User: Which surface does the binder cover, and what are the starting sequences' prospects there?

The target, a sugar phosphate isomerase from Actinomycetes: MIPTIRPHLTGDGVNWLDAAIDKIHADAGTIFAIFPAAGRRCGRGPLDDGWTVDQVVRVALLLELPLDGEPLGTLLFDLYAHGDAGERLAVLASLAAFDDAGRLGDAGLPIVRDALRTSDTRLISAAMGRYGAARLPADAYRQAVLKCVFTGVPLAAVAGLDTRADRELARMMADFAKEREAAGRVVPPDIWPILTSHPDLLAGLSSDPKGAS

The starting minibinder: MDRSSFREFLERLLAELTELLPEAAGGDDDSDDVIDYIEELFFKLMPAVASPDSNSARVRRKVYKIARKIEREDR

Computed backbone of the complex, before any changes:
Amino acid sequence: MIPTIRPHLTGDGVNWLDAAIDKIHADAGTIFAIFPAAGRRCGRGPLDDGWTVDQVVRVALLLELPLDGEPLGTLLFDLYAHGDAGERLAVLASLAAFDDAGRLGDAGLPIVRDALRTSDTRLISAAMGRYGAARLPADAYRQAVLKCVFTGVPLAAVAGLDTRADRELARMMADFAKEREAAGRVVPPDIWPILTSHPDLLAGLSSDPKGAS
Amino acid sequence: MDRSSFREFLERLLAELTELLPEAAGGDDDSDDVIDYIEELFFKLMPAVASPDSNSARVRRKVYKIARKIEREDR
């Protein structure tokens, strides 16, 4: 849940935010001048559940864009692709809220796919939030979960596993574990809950999970 | 505004911002006034960059890059 932001701002921060929203409503393109200033104008401090003030302010600004569908997706991609890390993370964090409002559909998938092509674990983790989990096709979702394991993104941070972790994903995880063991490398512990739901796939693995398998 | 007039406007705007950047990097009360002026210049530019065509996209990227540079130097 995206936190309500105005109670956490100074009066100057609220005034800036309100004026910025008015400008965005009048002309969506003004966001390109407004979006970078969120931290300076409104603060950068921590909020609940791992959010920061500037992240929530940036998401609030995005949600005020007077666009839907492909025009919205194109503008979001421009902000993401040419933004710094904080701006890119805020765009990724906004995708689920847009989709919940029926404003986005698949138009955010280019952003998710680009983030999944990076080596930045913060971007990979954000890409596997509720939007990516809802919209990625099955094969892409499985490959993205495997990438999270490869890169060290905890599977606890990956949305949708309780409904989308299927037998084919479990088979891919078992193959990954076998390759790691054959190479003499540690098997990441995050995979074991997926595999224990398919105990026939544990056959042939030489290392047992500690006390759980 | 046609493409050559718009490009000339952008070049003048960029030259003006380049003259202002050393003062913005100063980090004092005068820096805040310069930052506010640069923001006003961006908002004068925004109607010209609202179009979805490729020239407008390139201008939006430049505006965004300048806005991020100002925020980085204001740290």

Expert: The site is mostly helical, with a largely nonpolar stretch from target Gly29 to Gly39, flanked by basic Arg40, Arg41 and Arg44 and acidic Asp84 and Glu87. All structures and binding effects here are computed, not observed. The starting binder has no reliable pose, so its contacts are unknown.

User: What does tyrosine in place of Arg60, in the binder's third helix, do?

Expert: It ranks worse. The pose stays uncertain, leaving no contacts to explain why.

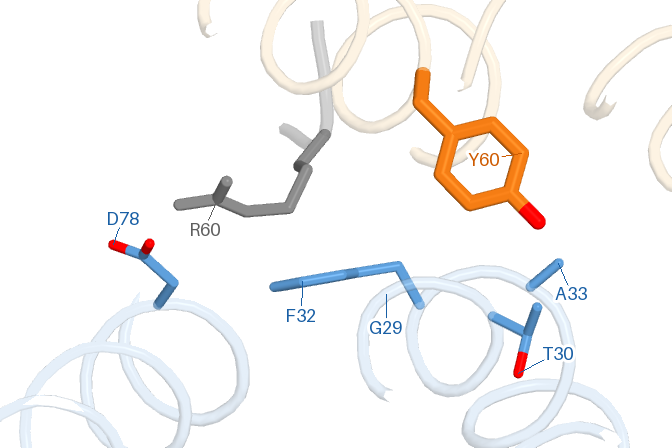
Tyrosine in place of Arg60 near target Phe32 and Asp78, with the old side chain gray, the new one orange and target residues blue. Dashes in these pictures mark polar contacts in a single prediction; the description keeps to bonds found in a majority of the models.

User: And threonine in place of Ile35 and leucine in place of Phe43 in the second helix, with arginine in place of Tyr64 and phenylalanine in place of Arg68 in the third?

Expert: This also ranks worse. No dependable pose emerges, and no single substitution can be blamed.

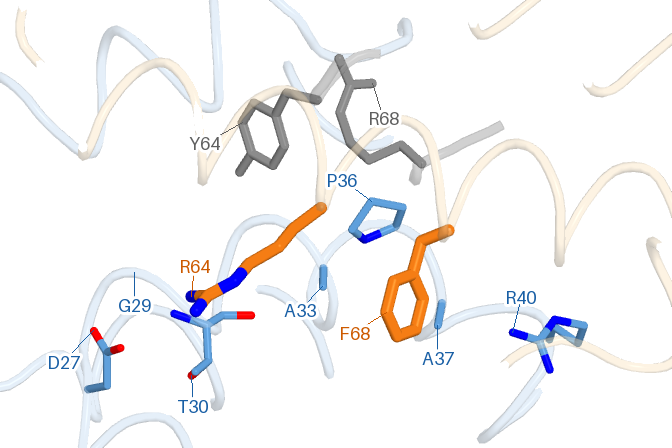
Arginine in place of Tyr64 and phenylalanine in place of Arg68, with the old binder overlaid on the new pose near target Ala33 and Pro36.

User: Threonine in place of Tyr64, alone?

Expert: The design ranks worse, still without a settled placement. The large ring may be useful, though no contacts establish that.

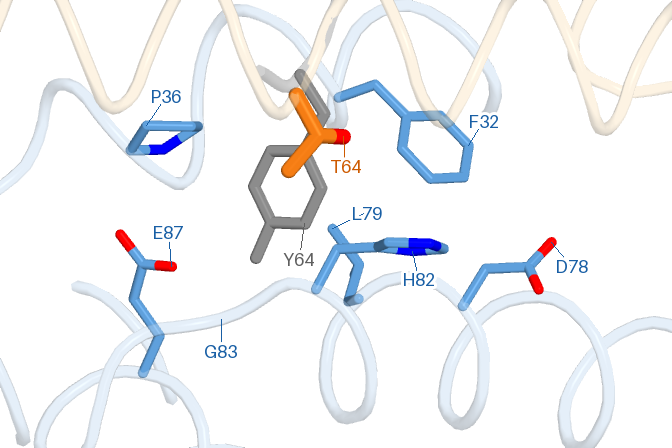
Threonine in place of Tyr64 near target Phe32, Leu79 and His82.

User: What about isoleucine in place of Glu39, in the second helix?

Expert: The ranking holds about level and the pose remains unresolved. The starting design stays the incumbent.

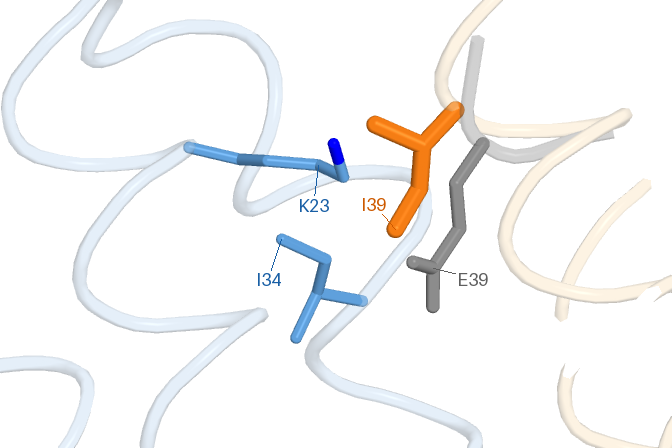
Isoleucine in place of Glu39, with the old binder overlaid on the new pose near target Lys23 and Ile34.

User: Lysine in place of Asp30, in a binder loop?

Expert: That ranks far better and becomes the incumbent, now with a credible pose. Lys30 makes no lasting target contact, so the effect is probably indirect. Reversing a charge in this very acidic loop may ease repulsion within the binder.

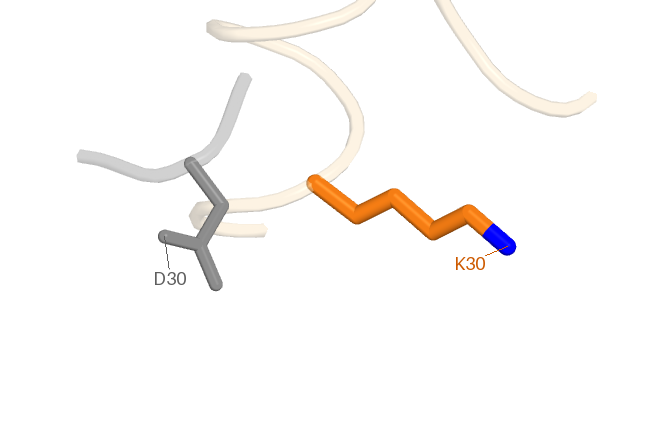
Lysine in place of Asp30, with no target residue close enough to draw.

User: How do phenylalanine in place of Ile35 and serine in place of Asp74 fare?

Expert: Ile35 grazes target Arg40, while Asp74, in the third helix, has no steady partner. The pair ranks far worse. Phe35 still only grazes Arg40 and Ser74 rests against it, while binder Glu71 shifts its salt bridge from target Arg40 to Arg44. Binder Arg75 also lies near Arg44, so repulsion may contribute.

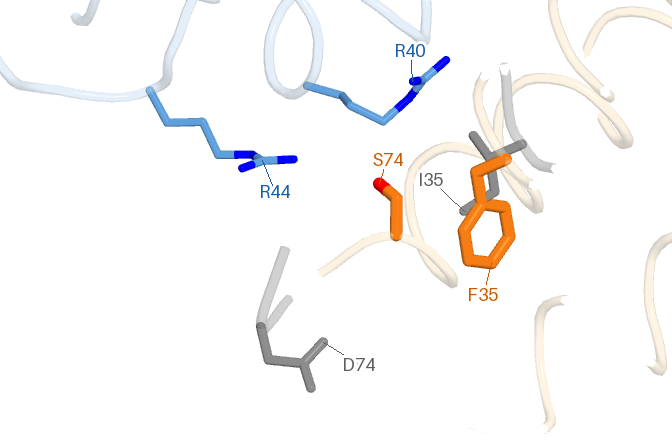
Serine in place of Asp74 and phenylalanine in place of Ile35, with the old binder overlaid on the new pose near target Arg40 and Arg44.

User: Methionine in place of Glu71, with tyrosine in place of Arg75?

Expert: Glu71 lies against target Pro36, Ala37 and Arg40, pairing with the arginine's charge. Arg75, at the binder's tip, touches target Arg40 and hydrogen-bonds through its backbone to Arg44. The result ranks far worse, and the pose becomes unreliable. Losing an acid beside target arginines is a plausible cause, though not isolated.

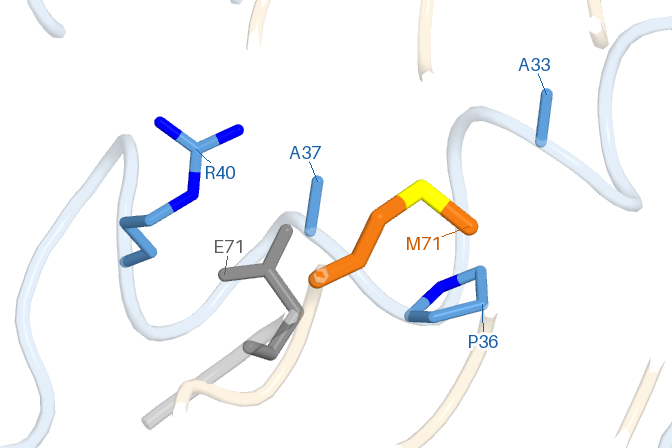
Methionine in place of Glu71 near target Pro36, Ala37 and Arg40.

User: Serine in place of Asp74 by itself?

Expert: Asp74 has no regular contact, and the ranking is essentially unchanged, so the incumbent stays. Ser74 just brushes target Arg40. The earlier drop therefore seems to involve Phe35, alone or combined with serine.

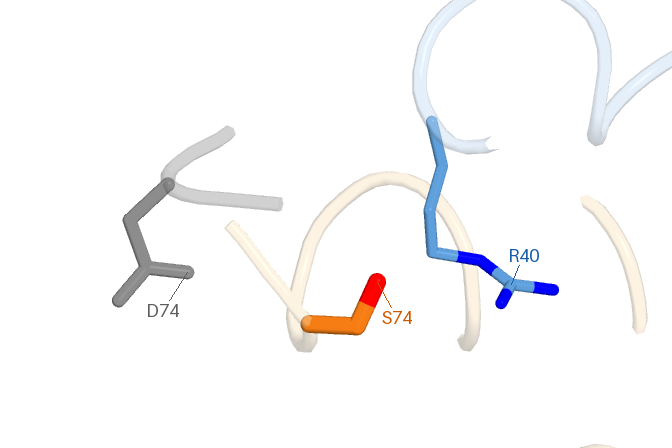
Serine in place of Asp74, with the old binder overlaid on the new pose near target Arg40.

User: Histidine in place of Arg68?

Expert: Arg68 hydrogen-bonds to the backbone of target His82, lies across Gly83 and Asp84, and forms a salt bridge with Glu87. With histidine the design ranks far worse. His68 touches target Pro36 and hydrogen-bonds to Glu87, but loses the rest. This acidic patch likely needs a longer, positively charged side chain.

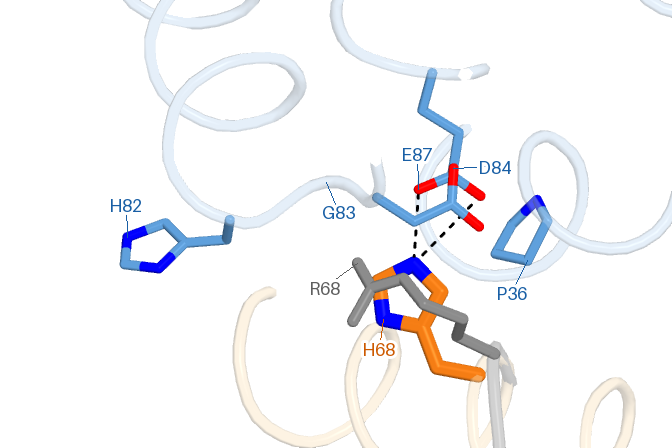
Histidine in place of Arg68 near target His82, Asp84 and Glu87.

User: Take leucine in place of Phe43, glutamate in place of Ala67, asparagine in place of Glu73 and tyrosine in place of Arg75. What happens?

Expert: Phe43 covers target Lys23, Thr30 and Ile34, and Ala67 sits on Ala33 and Pro36. Glu73 skims target Arg44, and Arg75 meets Arg40 and Arg44. The set ranks worse. Leu43 retains only Ile34, Asn73 and Tyr75 make no steady contact, and Glu67 puts a charge against alanine's nonpolar partners. Any of these could contribute.

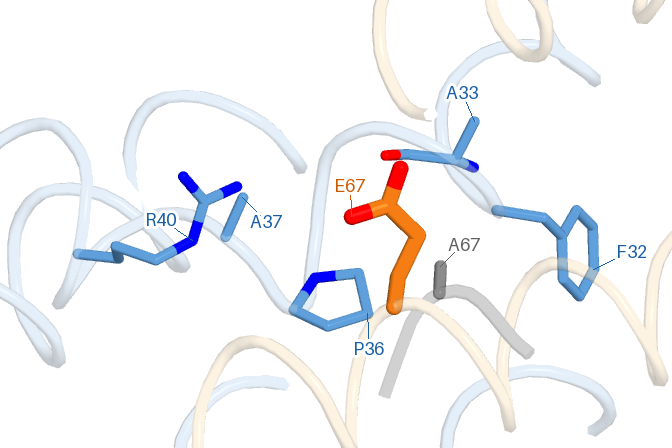
Glutamate in place of Ala67 near target Ala33 and Pro36.

User: And tyrosine in place of Phe43, phenylalanine in place of Met46, lysine in place of Arg68 and glutamine in place of Glu71?

Expert: Met46 rests on target Gly29 and Thr30, beside Phe43's patch, while Arg68 and Glu71 bridge to target Glu87 and Arg40. Together the substitutions rank far worse, leaving no trustworthy pose. The chemistry is similar, but added bulk, altered hydrogen bonding or the lost negative charge could each matter.

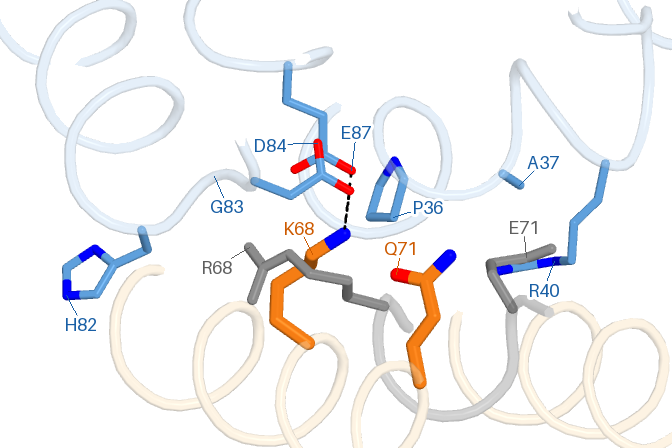
Lysine in place of Arg68 and glutamine in place of Glu71 near target Arg40, Asp84 and Glu87.

User: What of isoleucine in place of Phe43, methionine in place of Lys62, glutamine in place of Lys69 and serine in place of Asp74?

Expert: Of the old residues, only Phe43 steadily touches the target, at Lys23, Thr30 and Ile34. This combination ranks better and becomes the incumbent. Ile43 keeps those partners, while Met62 and Gln69 have none. Ser74 leans on target Arg40 and hydrogen-bonds to Arg44, and binder Asp36 gains a salt bridge with Arg40 as Glu71 loses its own. A compact isoleucine may seat the helix better, but the credit cannot be divided.

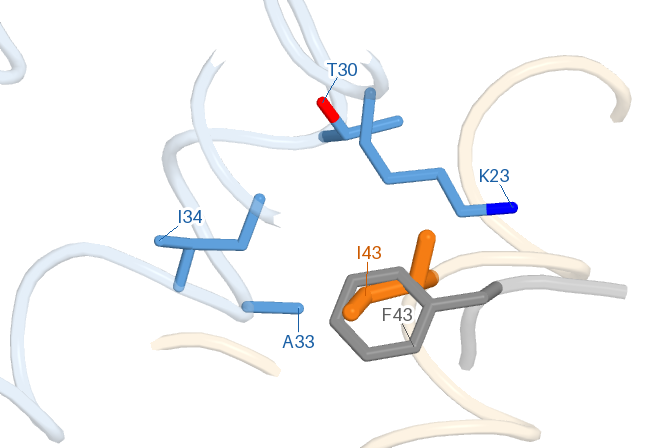
Isoleucine in place of Phe43 near target Lys23, Thr30 and Ile34.

User: Tyrosine in place of Ile43?

Expert: Ile43 nestles against target Lys23, Thr30 and Ile34. Tyrosine ranks far worse. It trades Thr30 for Ala33, and binder Asp36 loses its bridge to target Arg40. Since phenylalanine reached the same partners as isoleucine, the added hydroxyl may be what fits poorly.

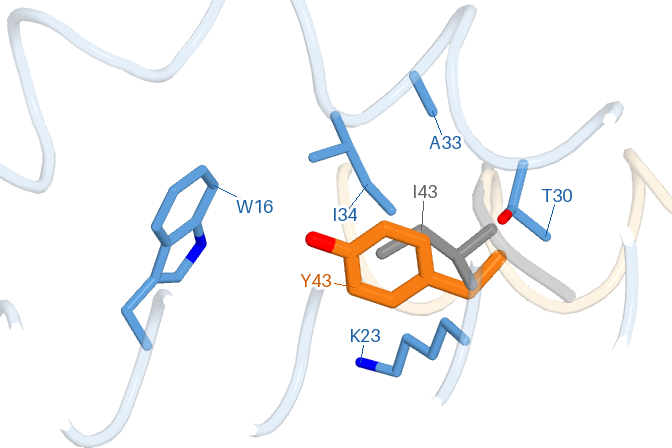
Tyrosine in place of Ile43 near target Lys23, Thr30, Ala33 and Ile34.

User: Tyrosine in place of Glu39?

Expert: Glu39 hydrogen-bonds to target Trp16 and forms salt bridges with Arg40 and Arg41. The variant ranks worse. Tyr39 lies on target Ala33 and Ala37 instead, and binder Arg68 loses its bridge to Glu87. Packing apparently cannot replace the charge pairing. Isoleucine here made little difference, but that was before a reliable pose existed.

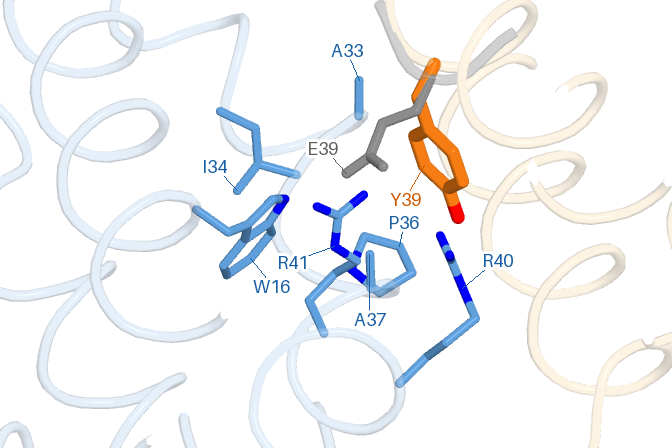
Tyrosine in place of Glu39 near target Trp16, Arg40 and Arg41.

User: Glutamine in place of Phe42, with tyrosine in place of Glu71?

Expert: Phe42 only skims target Ala33. Glu71 now hydrogen-bonds to the backbone of target Gly39 and Arg40 and pairs with Arg44. The design ranks far worse and loses its defined pose. Every replacement of Glu71 has coincided with that loss, suggesting the acid matters, although Gln42 might also disturb the binder's core.

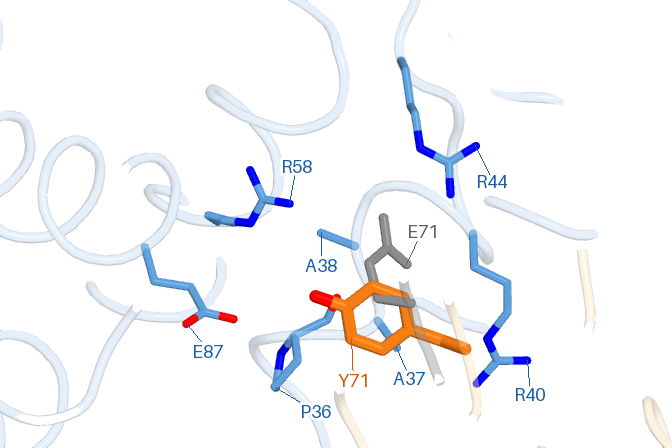
Tyrosine in place of Glu71, overlaid on the earlier design's pose near target Arg40, Arg44 and Arg58.

User: Phenylalanine in place of Ile35, with isoleucine in place of Val63?

Expert: Ile35 rests on target Arg40, and Val63 on Ala33. This pair ranks better and becomes the incumbent. Both keep their partners, while binder Asp36 and Glu40 gain contacts with target Arg41. Larger nonpolar side chains may fit more snugly, but Phe35 also appeared in a far worse trial, so any benefit from it seems to depend on context.

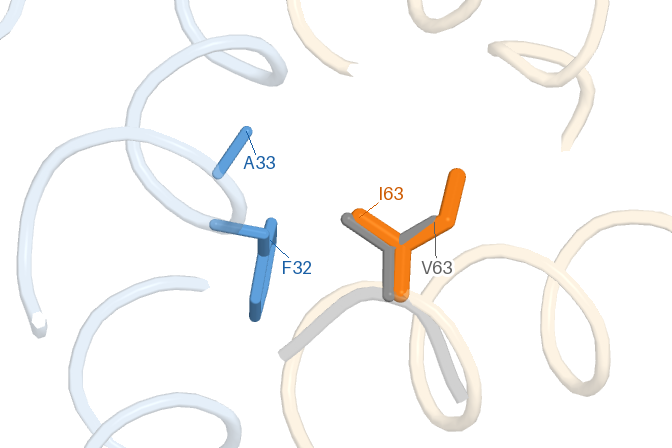
Isoleucine in place of Val63 near target Phe32 and Ala33.

User: Which design is best overall, and what does this target want?

Expert: That last incumbent ranks far better than the start, with a confidently predicted interface. It carries Lys30, Phe35, Ile43, Met62, Ile63, Gln69 and Ser74.

Its sequence: MDRSSFREFLERLLAELTELLPEAAGGDDKSDDVFDYIEELFIKLMPAVASPDSNSARVRRMIYKIARQIERESR

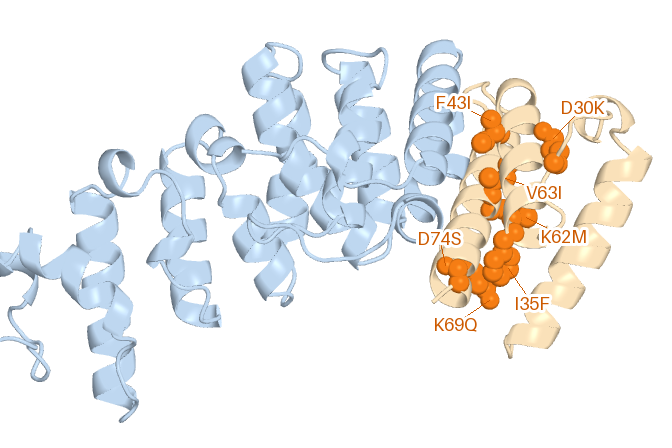
The final complex, with the target pale blue, the binder pale orange and side chains that differ from the start as orange spheres.

The predictions favor a nonpolar center bordered by complementary charges. Binder Ile43, Met46, Ile63 and Ala67 cover the target helix around Thr30, Ala33 and Ile34, while Tyr64 spreads its ring across target Phe32, Pro36 and Leu79. Acids at binder positions 36, 39 and 40 meet target Arg40 or Arg41, and Glu71 meets Arg44 and Arg58. Binder Arg68 and Arg72 answer target Asp84. Away from the interface, lysine is favored over aspartate at binder position 30.

The predictions disfavor tyrosine at binder positions 39 and 43, histidine at 68 and, less certainly because it never changes alone, giving up glutamate at 71.